The target is a bacterial DNA primase/polymerase bifunctional N-terminal domain-containing protein.

Target sequence (residues unprefixed): MKSFLLNRNNKPIVLWGLIPQGTFFEGKIPEDYRLAVAPSSNMIVIDVDVKDNKNGFNHIPEPLLIELNNTFNYQTKSGGRHYWLVYTGDKTLLNRATKYGIDLRIGHKGNNCGGYVKYYHDKDIRECIHLINDSSSQLNKWIETLFT

Starting antibody Fv (heavy chain H: and light chain L:, each numbered sequentially): VH: DVQLQESGPSLVKPSQTLSLTCSVTGDTDNLLYYSWIRKFPGNRLEYMGYVFFFGLRFYNPSLKSRISITRDTSKNQYYLDLNSVTTEDTATYYCANNQNGYWGQGTLVTVSA VL: DIVLTQSPATLSVTPGNSVSLSCRASQSVGRKLHWYQQKSHESPRLLIKYISRSASGIPSRFSGSGSGTDFTLSINSVETEDFGMYFCQQFYQALQTFGGGTKLEIK

In silico complex, binder last:
């Protein structure tokens, strides 16, 4: 896992793919800048968006959404959610967006630097009581359908 | 692999602060939280709290404001401070990432006059 | 607090026979239940994750089942190395809790 800053245009201020794992931004976050966090190598973030006529929640089967709500998660500024998981499947996943408002961010693995999410460094995240869980076999099948 | 090791005093007097260190070695990239768990005489396990990667902390309410769990990421060390101990705090103390099954060997701490 | 009640407190078994250990939660814990083994003077050993998933390196004679509030650890054909304490643990809430344990002993 690593962290770095995004500027006011949501662009990394450094070549973040070159930052070693375990490197974290420390200090004050400048006004209108944001912290970005790239997952650890065995972790993924499912980014569900509810913006621009997209509602990613409409594309998640209810049993899987129940599982997602029981891992580390928080609301995004636009009303979507980030769901953090340890991926326990054996497929090579793609770090990509979908047209359904569900995006996947993967950890750095081999030659693939993966992705990152905006991390909201405020009090709203303190309300999540869940640590990061392993993904179930059913959740893995759904993830693999969308991101392989 | 990952190894956790507790260190600190084995004997503490009542009203003092119990301070323990957890030293972690190995591939820790996928270990984002560390817990303190204690086992009382009679085999009762109690979850004391954790420190999570994003600076999030959780403390067992039964320990009120007596507990502090902190970290030094540069040393890969995690610390337990338990203030104002009594003989009821006599236990074996473990540091753990228990969700992934990583536990230290445990350290027995006796609180007595 | 979520209370986990394990029964029986002690279970005597002849090696080769099968046993089931019960864990009951005071409220639903979803999937967030683990099983541990702890032998004398050893650290807890993770056996079963998320009700029914074997941890790495755990013999196939150990299996878990259940849902919601009622959970079972099964040991098929108990071996002599299986004697010791068994604990269930929930992590549905931030305050994780453990059962009181079941002692598995030779009959």
């Amino acid at each position: 896992m690593k962290s770095f800053l995004l500027n006011r245009n949501n662009k990394p201020i450094v070549l973040w793919g070159l930052i070693p794992q375990g490197t974290f931004f420390e200090g004050k976050i400048p006004e209108d800048y944001r912290l970005a966090v790239a997952p650890s190598s065995n972790m993924i973030v499912i980014d569900v968006d509810v913006k621009d006529n997209k509602n990613g929640f409409n594309h998640i089967p209810e049993p899987l959404l129940i599982e997602l709500n029981n891992t580390f998660n928080y609301q995004t500024k636009s009303g979507g959610r980030h769901y953090w998981l340890v991926y326990t499947g054996d497929k090579t996943l793609l770090n990509r967006a979908t047209k359904y408002g569900i995006d996947l961010r993967i950890g750095h693995k081999g030659n693939n630097c993966g992705g990152y999410v905006k991390y909201y460094h405020d009090k709203d995240i303190r309300e999540c009581i869940h640590l990061i869980n392993d993904s179930s076999s059913q959740l893995n099948k759904w993830i693999e359908t969308l991101f392989t | 692999d990952v190894q956790l090791q507790e260190s600190g005093p084995s004997l503490v007097k009542p009203s003092q602060t119990l301070s323990l260190t957890c030293s972690v070695t190995g591939d820790t990239d996928n270990l984002l939280y560390y817990s303190w768990i204690r086992k009382f005489p009679g085999n009762r396990l109690e979850y004391m709290g954790y420190v999570f990667f994003f600076g999030l902390r959780f403390y067992n309410p039964s320990l009120k404001s007596r507990i502090s769990i902190t970290r030094d990421t540069s040393k890969n060390q995690y610390y337990l401070d338990l203030n104002s101990v009594t003989t009821e705090d006599t236990a074996t103390y473990y540091c753990a990432n228990n969700q992934n099954g990583y536990w230290g060997q445990g350290t027995l701490v006796t609180v007595s006059a | 607090d979520i209370v986990l009640t394990q029964s029986p407190a002690t279970l005597s078994v002849t090696p080769g026979n099968s046993v089931s250990l019960s864990c009951r939660a005071s409220q639903s814990v979803g999937r967030k239940l683990h099983w541990y083994q702890q032998k004398s003077h050893e650290s807890p050993r993770l056996l079963i994750k998320y009700i029914s998933r074997s941890a790495s390196g755990i013999p196939s004679r150990f299996s878990g089942s259940g849902s919601g509030t009622d959970f079972t650890l099964s040991i098929n054909s108990v071996e002599t190395e299986d004697f010791g304490m068994y604990f269930c643990q929930q992590f549905y809430q931030a305050l994780q809790t453990f059962g009181g344990g079941t002692k598995l002993e030779i009959k």

All structures and binding effects here are computed predictions, not experimental measurements.

## Mutant 1

Q: L:Y50 rests against D134 and hydrogen-bonds to its backbone. If I introduce L:Y50->F, does predicted binding go down?

A: Yes, it drops sharply, and the antibody can no longer be placed reliably on the target. Phenylalanine keeps the ring but lacks the hydroxyl, so the backbone hydrogen bond probably matters. The starting design remains the current lead.

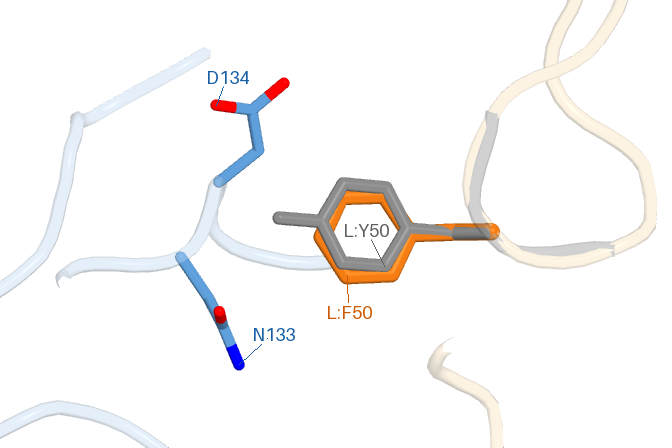
L:Y50->F is overlaid on the earlier pose near N133 and D134, with the old side chain gray, the new one orange and target residues blue. Each close-up shows one of several predicted models, with close polar atoms joined by dashes; the text follows the consensus of the predictions, so the two can differ.

## Mutant 2

Q: H:N30 contacts N42, and H:Y50 lies against L131. True or false: H:N30->Y + H:Y50->L is predicted to bind less tightly than the current lead.

A: True, and the pair is dropped. H:Y30 reaches M1, Q21, G22 and F24 and forms hydrogen bonds with Q21 and S40, while H:L50 only grazes L131. The antibody shifts, adding some packing but costing H:D29 its bond to M1. That displacement may outweigh the gains, though neither substitution is tested alone.

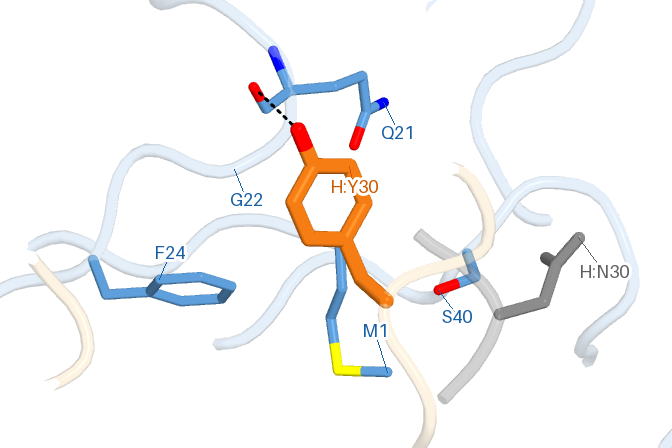
H:N30->Y is shown near M1, Q21, G22, F24 and S40, with the old binder overlaid on the new pose.

## Mutant 3

Q: L:R31 forms a salt bridge with E67, and the framework residue L:K49 forms one with D134. Does L:R31->H + L:K49->N favour or disfavour modelled binding?

A: It strongly disfavours it, leaving no dependable model of the complex. Two largely neutral side chains replace positive partners for the target's acidic residues, a plausible cause, although their separate costs are unknown. The current lead stays.

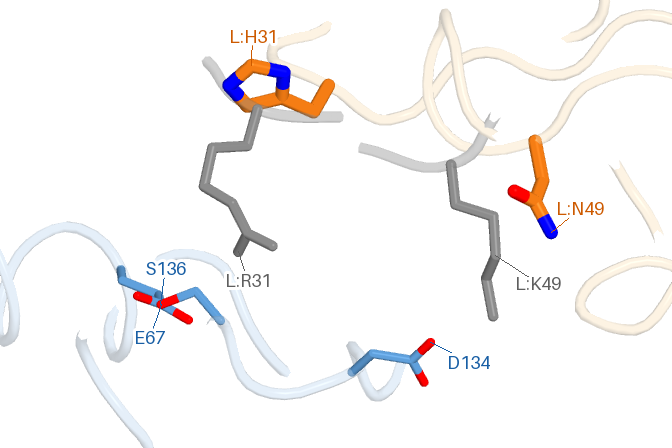
L:R31->H + L:K49->N is shown with E67, D134 and S136.

## Mutant 4

Q: H:D29 hydrogen-bonds with M1, S40 and S41, while H:F54 sits among V37, F72, W84 and Y119. Does H:D29->Y + H:F54->W help or hurt predicted binding?

A: It hurts badly, and the pair is discarded. The new contacts are too uncertain to read. Tyrosine could disrupt the compact polar network around the aspartate, tryptophan could overfill the hydrophobic patch, or both.

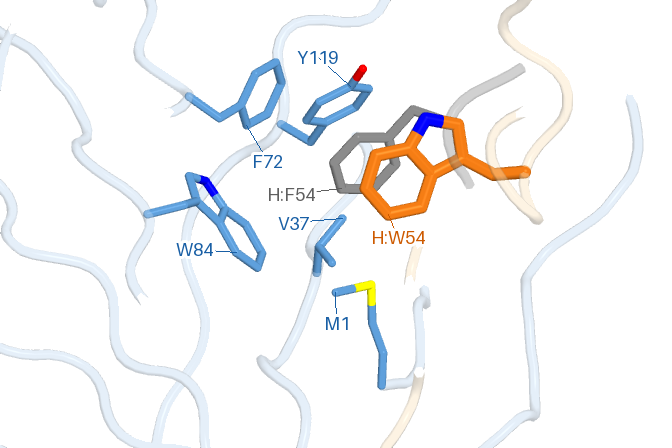
H:F54->W is overlaid on the earlier pose beside M1, V37, F72, W84 and Y119.

## Mutant 5

Q: H:Y50 touches L131, and H:F53 leans on M1 and F24. If I introduce H:Y50->W + H:F53->M, does computed binding go down?

A: Yes, steeply, so the current lead is unchanged. No trustworthy binding arrangement emerges. The bulky indole may fit poorly beside L131, but its effect cannot be separated from that of the flexible methionine.

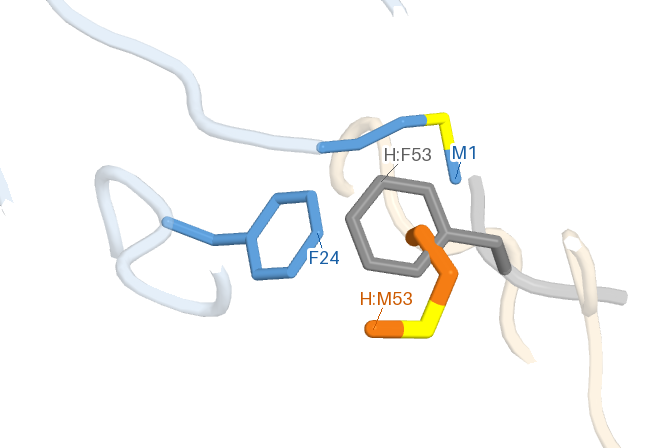
H:F53->M is shown beside M1 and F24.

## Mutant 6

Q: L:Y92 only brushes N70 and H130. True or false: L:Y92->R is expected to bind less tightly than the current lead.

A: True, far less tightly, and it is rejected. The mutant has no reliably modelled position, and the tyrosine's faint contacts do not explain so large a loss. The ring might support its own loop.

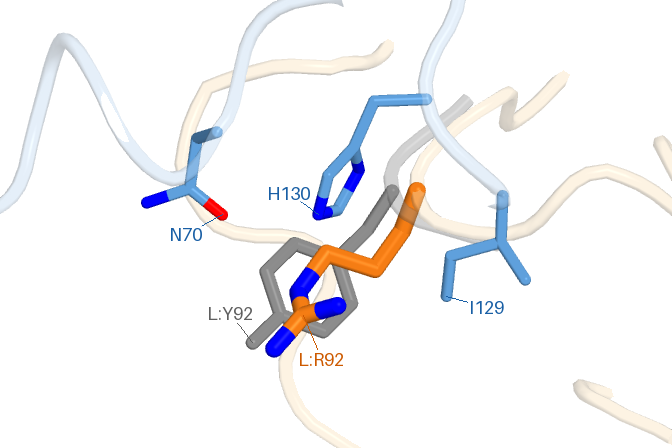
L:Y92->R is shown with N70, I129 and H130.

## Mutant 7

Q: H:N30 contacts N42, while H:F52 nestles against F72, L131 and I132. Does H:N30->S + H:F52->Y favour or disfavour predicted binding?

A: It disfavours it, and neither substitution is kept. H:S30 merely skims S40, N42 and M43. H:Y52 retains F72 and L131 but trades packing against I132 for a bond to its backbone. Burying a hydroxyl may cost more than that bond repays, though the shorter serine could also be responsible.

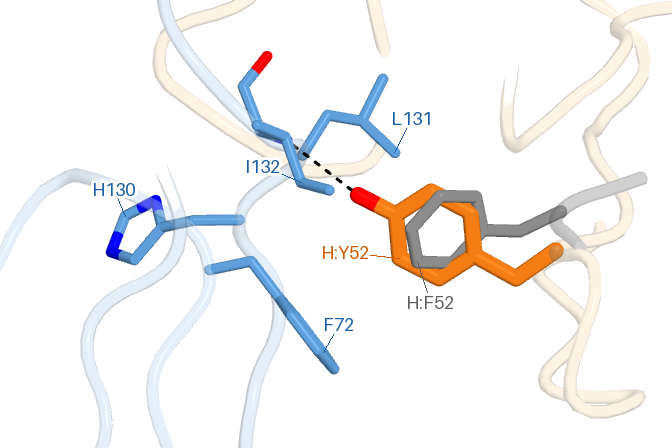
H:F52->Y is shown with F72, H130, L131 and I132.

## Mutant 8

Q: H:F54 contacts V37, F72, W84 and Y119, and H:L56 contacts F72 and R126. Does H:F54->L + H:L56->R help or hurt modelled binding?

A: It helps, and this mutant becomes the current lead. H:L54 settles against L35, V37 and Y119, and H:R56 hydrogen-bonds to the C128 backbone. Elsewhere, L:A94 meets I129 and H:N30 loses N42. Leucine may fit the patch more easily, while arginine supplies a long-reaching hydrogen-bond donor. The credit belongs to the pair.

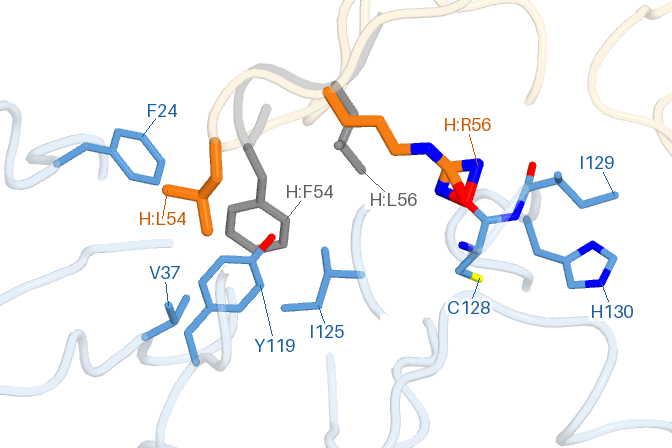
H:F54->L + H:L56->R is shown with F24, V37, Y119, I125, C128, I129 and H130.

## Mutant 9

Q: L:F91 makes only glancing contact with N133. If I introduce L:F91->S, does predicted binding go down?

A: No, it holds about steady. L:S91 has no persistent target contact, suggesting that the ring contributes little to this interface. The current lead keeps phenylalanine.

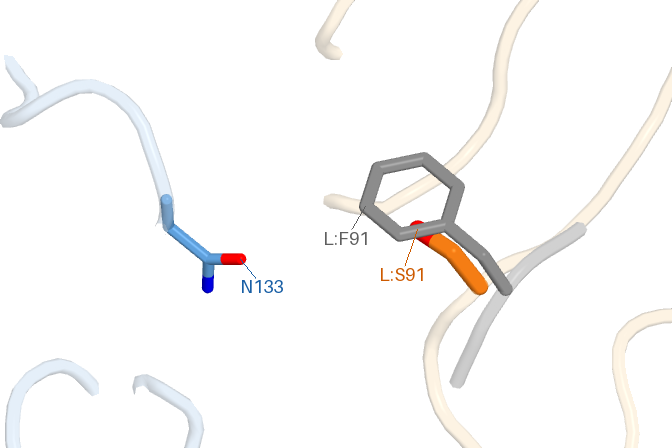
L:F91->S is shown beside N133.

## Mutant 10

Q: L:G30 has no lasting contact with the target. True or false: L:G30->S is predicted to bind less tightly than the current lead.

A: False; computed binding is roughly equal. L:S30 grazes N70, and L:R53 loses its packing against T88. A small side chain seems tolerable at this edge of the interface, but it is not carried forward.

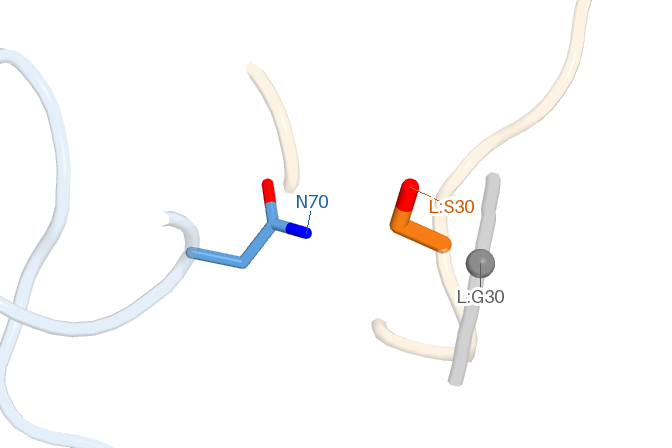
L:G30->S is shown beside N70.

## Mutant 11

Q: L:Y50 lies against N133 and D134 and bonds to the D134 backbone, while L:Y92 brushes N70, I129 and H130. Does L:Y50->N + L:Y92->D favour or disfavour computed binding?

A: It strongly disfavours it, so both tyrosines stay. L:N50 makes no stable contact, and L:D92 only skims H130. The salt bridge from L:R53 to D134 and the contact between H:F52 and L131 also vanish. A loosened hold on D134 is a likely contributor, although both positions have already proved sensitive on their own.

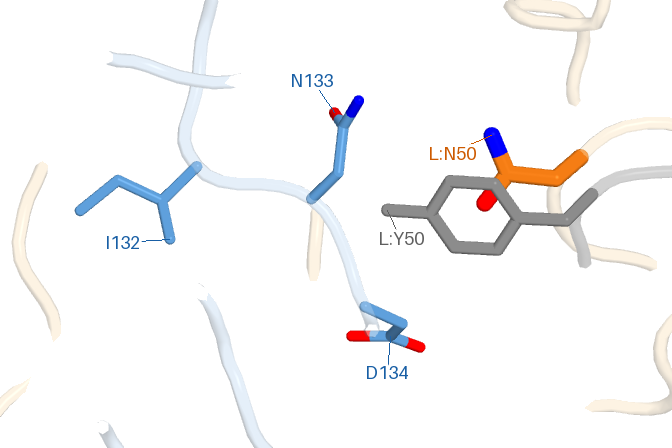
L:Y50->N is shown with I132, N133 and D134.

## Mutant 12

Q: H:L32 touches M1, M43 and I132, and L:A94 touches I129. Does H:L32->V + L:A94->R help or hurt predicted binding?

A: It helps, and both substitutions join the current lead. H:V32 keeps M1 and M43, while L:R94 keeps I129 and adds a hydrogen bond to the C128 backbone. H:N30 gains contacts with S40 and N42, although H:F52 loses L131. The arginine's bond may help, and the smaller valine may let its loop settle closer, but neither effect is isolated.

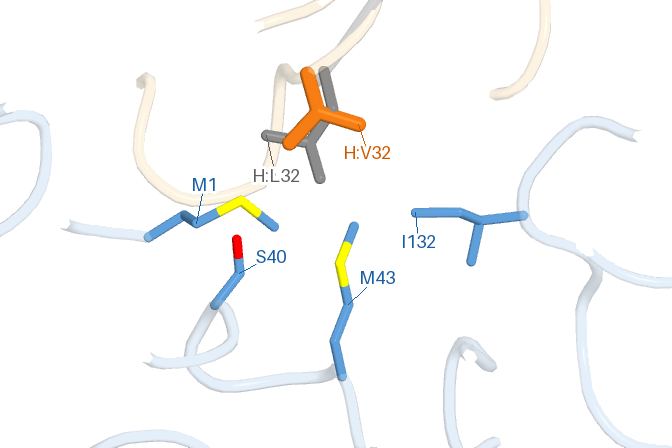
H:L32->V is shown with M1, S40, M43 and I132.

## Mutant 13

Q: H:F53 now contacts M1, F24, V37 and W84. If I introduce H:F53->V, does modelled binding go down?

A: No, it goes up, making this the current lead. H:V53 retains only F24 and H:N30 loses S40, but neighbouring H:L54 gains M1 and F24. Removing the ring probably gives the leucine room to seat better, so a residue can touch less of the target yet improve the overall fit.

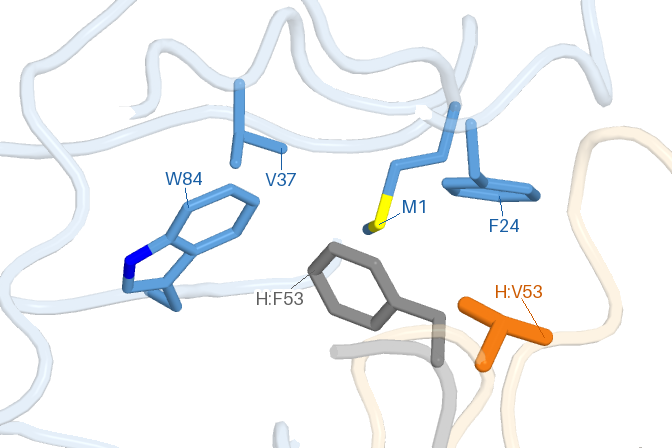
H:F53->V is shown with M1, F24, V37 and W84.

## Mutant 14

Q: H:V32 rests on M1 and M43, while L:K32 hydrogen-bonds to H130 and the N70 backbone. True or false: H:V32->I + L:K32->N is expected to bind less tightly than the current lead.

A: False; predicted binding is about the same, and the pair is not adopted. H:I32 contacts M43 and I132, and L:N32 bonds to N133. Hydrogen bonds appear from L:R31 to D134 and from L:Y92 to N70, while those from H:R56 to C128 and from L:R53 to S135 disappear. The exchanges seem to cancel.

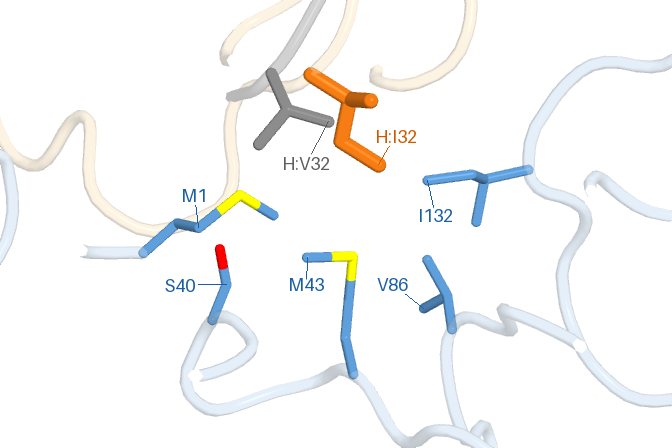
H:V32->I is shown with M1, S40, M43, V86 and I132.

## Mutant 15

Q: H:Y50 contacts L131, and H:F52 contacts F72 and I132. Does H:Y50->H + H:F52->Y favour or disfavour modelled binding?

A: It disfavours it, and the current lead stands. H:H50 loses steady contact, and H:Y52 only brushes H130 and L131. H:Y33 lets go of I132 and H:R56 loses its C128 bond, though L:Y92 gains a bond to H130. Tyrosine again looks suspect in this nonpolar spot, but both mutants carrying H:Y52 include another substitution.

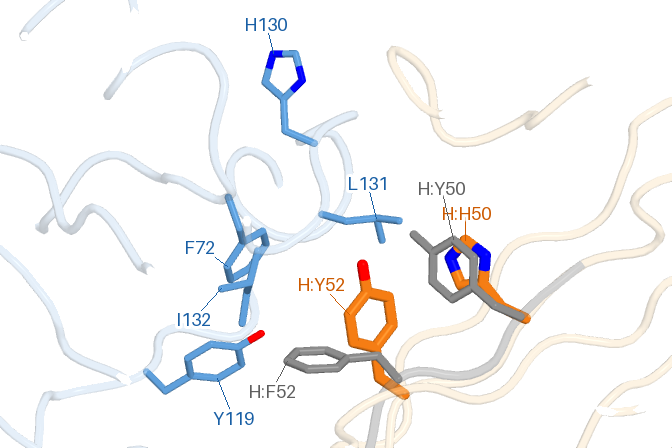
H:Y50->H + H:F52->Y is shown with F72, Y119, H130, L131 and I132.

## Mutant 16

Q: L:K32 lies against N70 and hydrogen-bonds to its backbone and to H130. Does L:K32->R help or hurt computed binding?

A: Neither, so lysine stays. L:R32 reproduces those contacts, while H:F52 gains M1 and L:Y50 bonds to N133. Either long, positive side chain appears able to do the job.

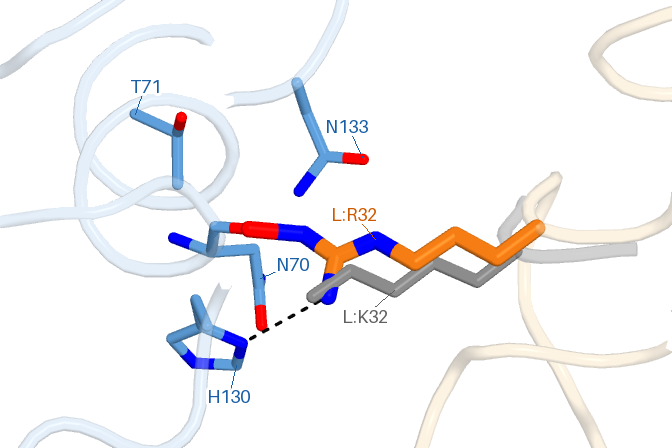
L:K32->R is shown with N70, T71, H130 and N133.

## Mutant 17

Q: H:Y50 still rests against L131. If I introduce H:Y50->E, does predicted binding go down?

A: No, it stays roughly level, and the current lead is retained. H:E50 scarcely reaches L131, L:R94 loses its C128 bond, and L:Y50 gains one to N133. The ring's packing seems dispensable here, so its loss alone is an unlikely explanation for the earlier setbacks involving H:Y50.

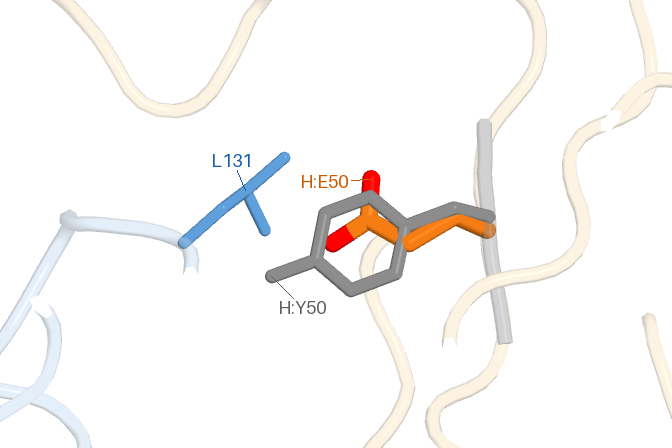
H:Y50->E is shown beside L131.

## The resulting design

Mutant 13 is the best design, with predicted binding far better than the start and a confidently modelled interface. It carries H:L32->V + H:F53->V + H:F54->L + H:L56->R + L:A94->R.

Final sequence: VH: DVQLQESGPSLVKPSQTLSLTCSVTGDTDNLVYYSWIRKFPGNRLEYMGYVFVLGRRFYNPSLKSRISITRDTSKNQYYLDLNSVTTEDTATYYCANNQNGYWGQGTLVTVSA VL: DIVLTQSPATLSVTPGNSVSLSCRASQSVGRKLHWYQQKSHESPRLLIKYISRSASGIPSRFSGSGSGTDFTLSINSVETEDFGMYFCQQFYQRLQTFGGGTKLEIK

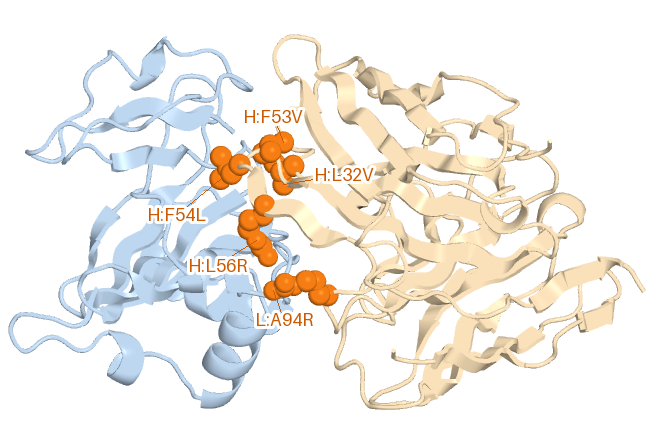
The final complex shows the target in pale blue, the binder in pale orange and side chains that differ from the start as orange spheres.

## What this target wants

The predictions favour modest aliphatic side chains against the hydrophobic surface of M1, F24, V37, M43 and Y119, supplied by H:V32, H:V53 and H:L54. Of these, only H:V53 has its benefit isolated. Nearby, they favour phenylalanine at H:52 against F72 and I132.

Exposed target backbone calls for hydrogen-bonding partners. In the model, H:D29 and H:N30 hold the S40 to N42 loop, H:Y33 and H:Q99 bond to I132, and H:R56 and L:R94 reach C128. Lysine or arginine at L:32 serves N70 and H130. Around acidic D134, the predictions favour the hydroxyl-bearing L:Y50 flanked by positive L:K49 and L:R53.

They argue most directly against removing that hydroxyl or putting arginine in place of L:Y92. Paired substitutions also caution against tyrosine at H:29, H:30 or H:52, tryptophan at H:50 or H:54, and neutralising L:R31 and L:K49 together. Serine at L:30 or L:91 and glutamate at H:50 are tolerated, but offer no predicted gain.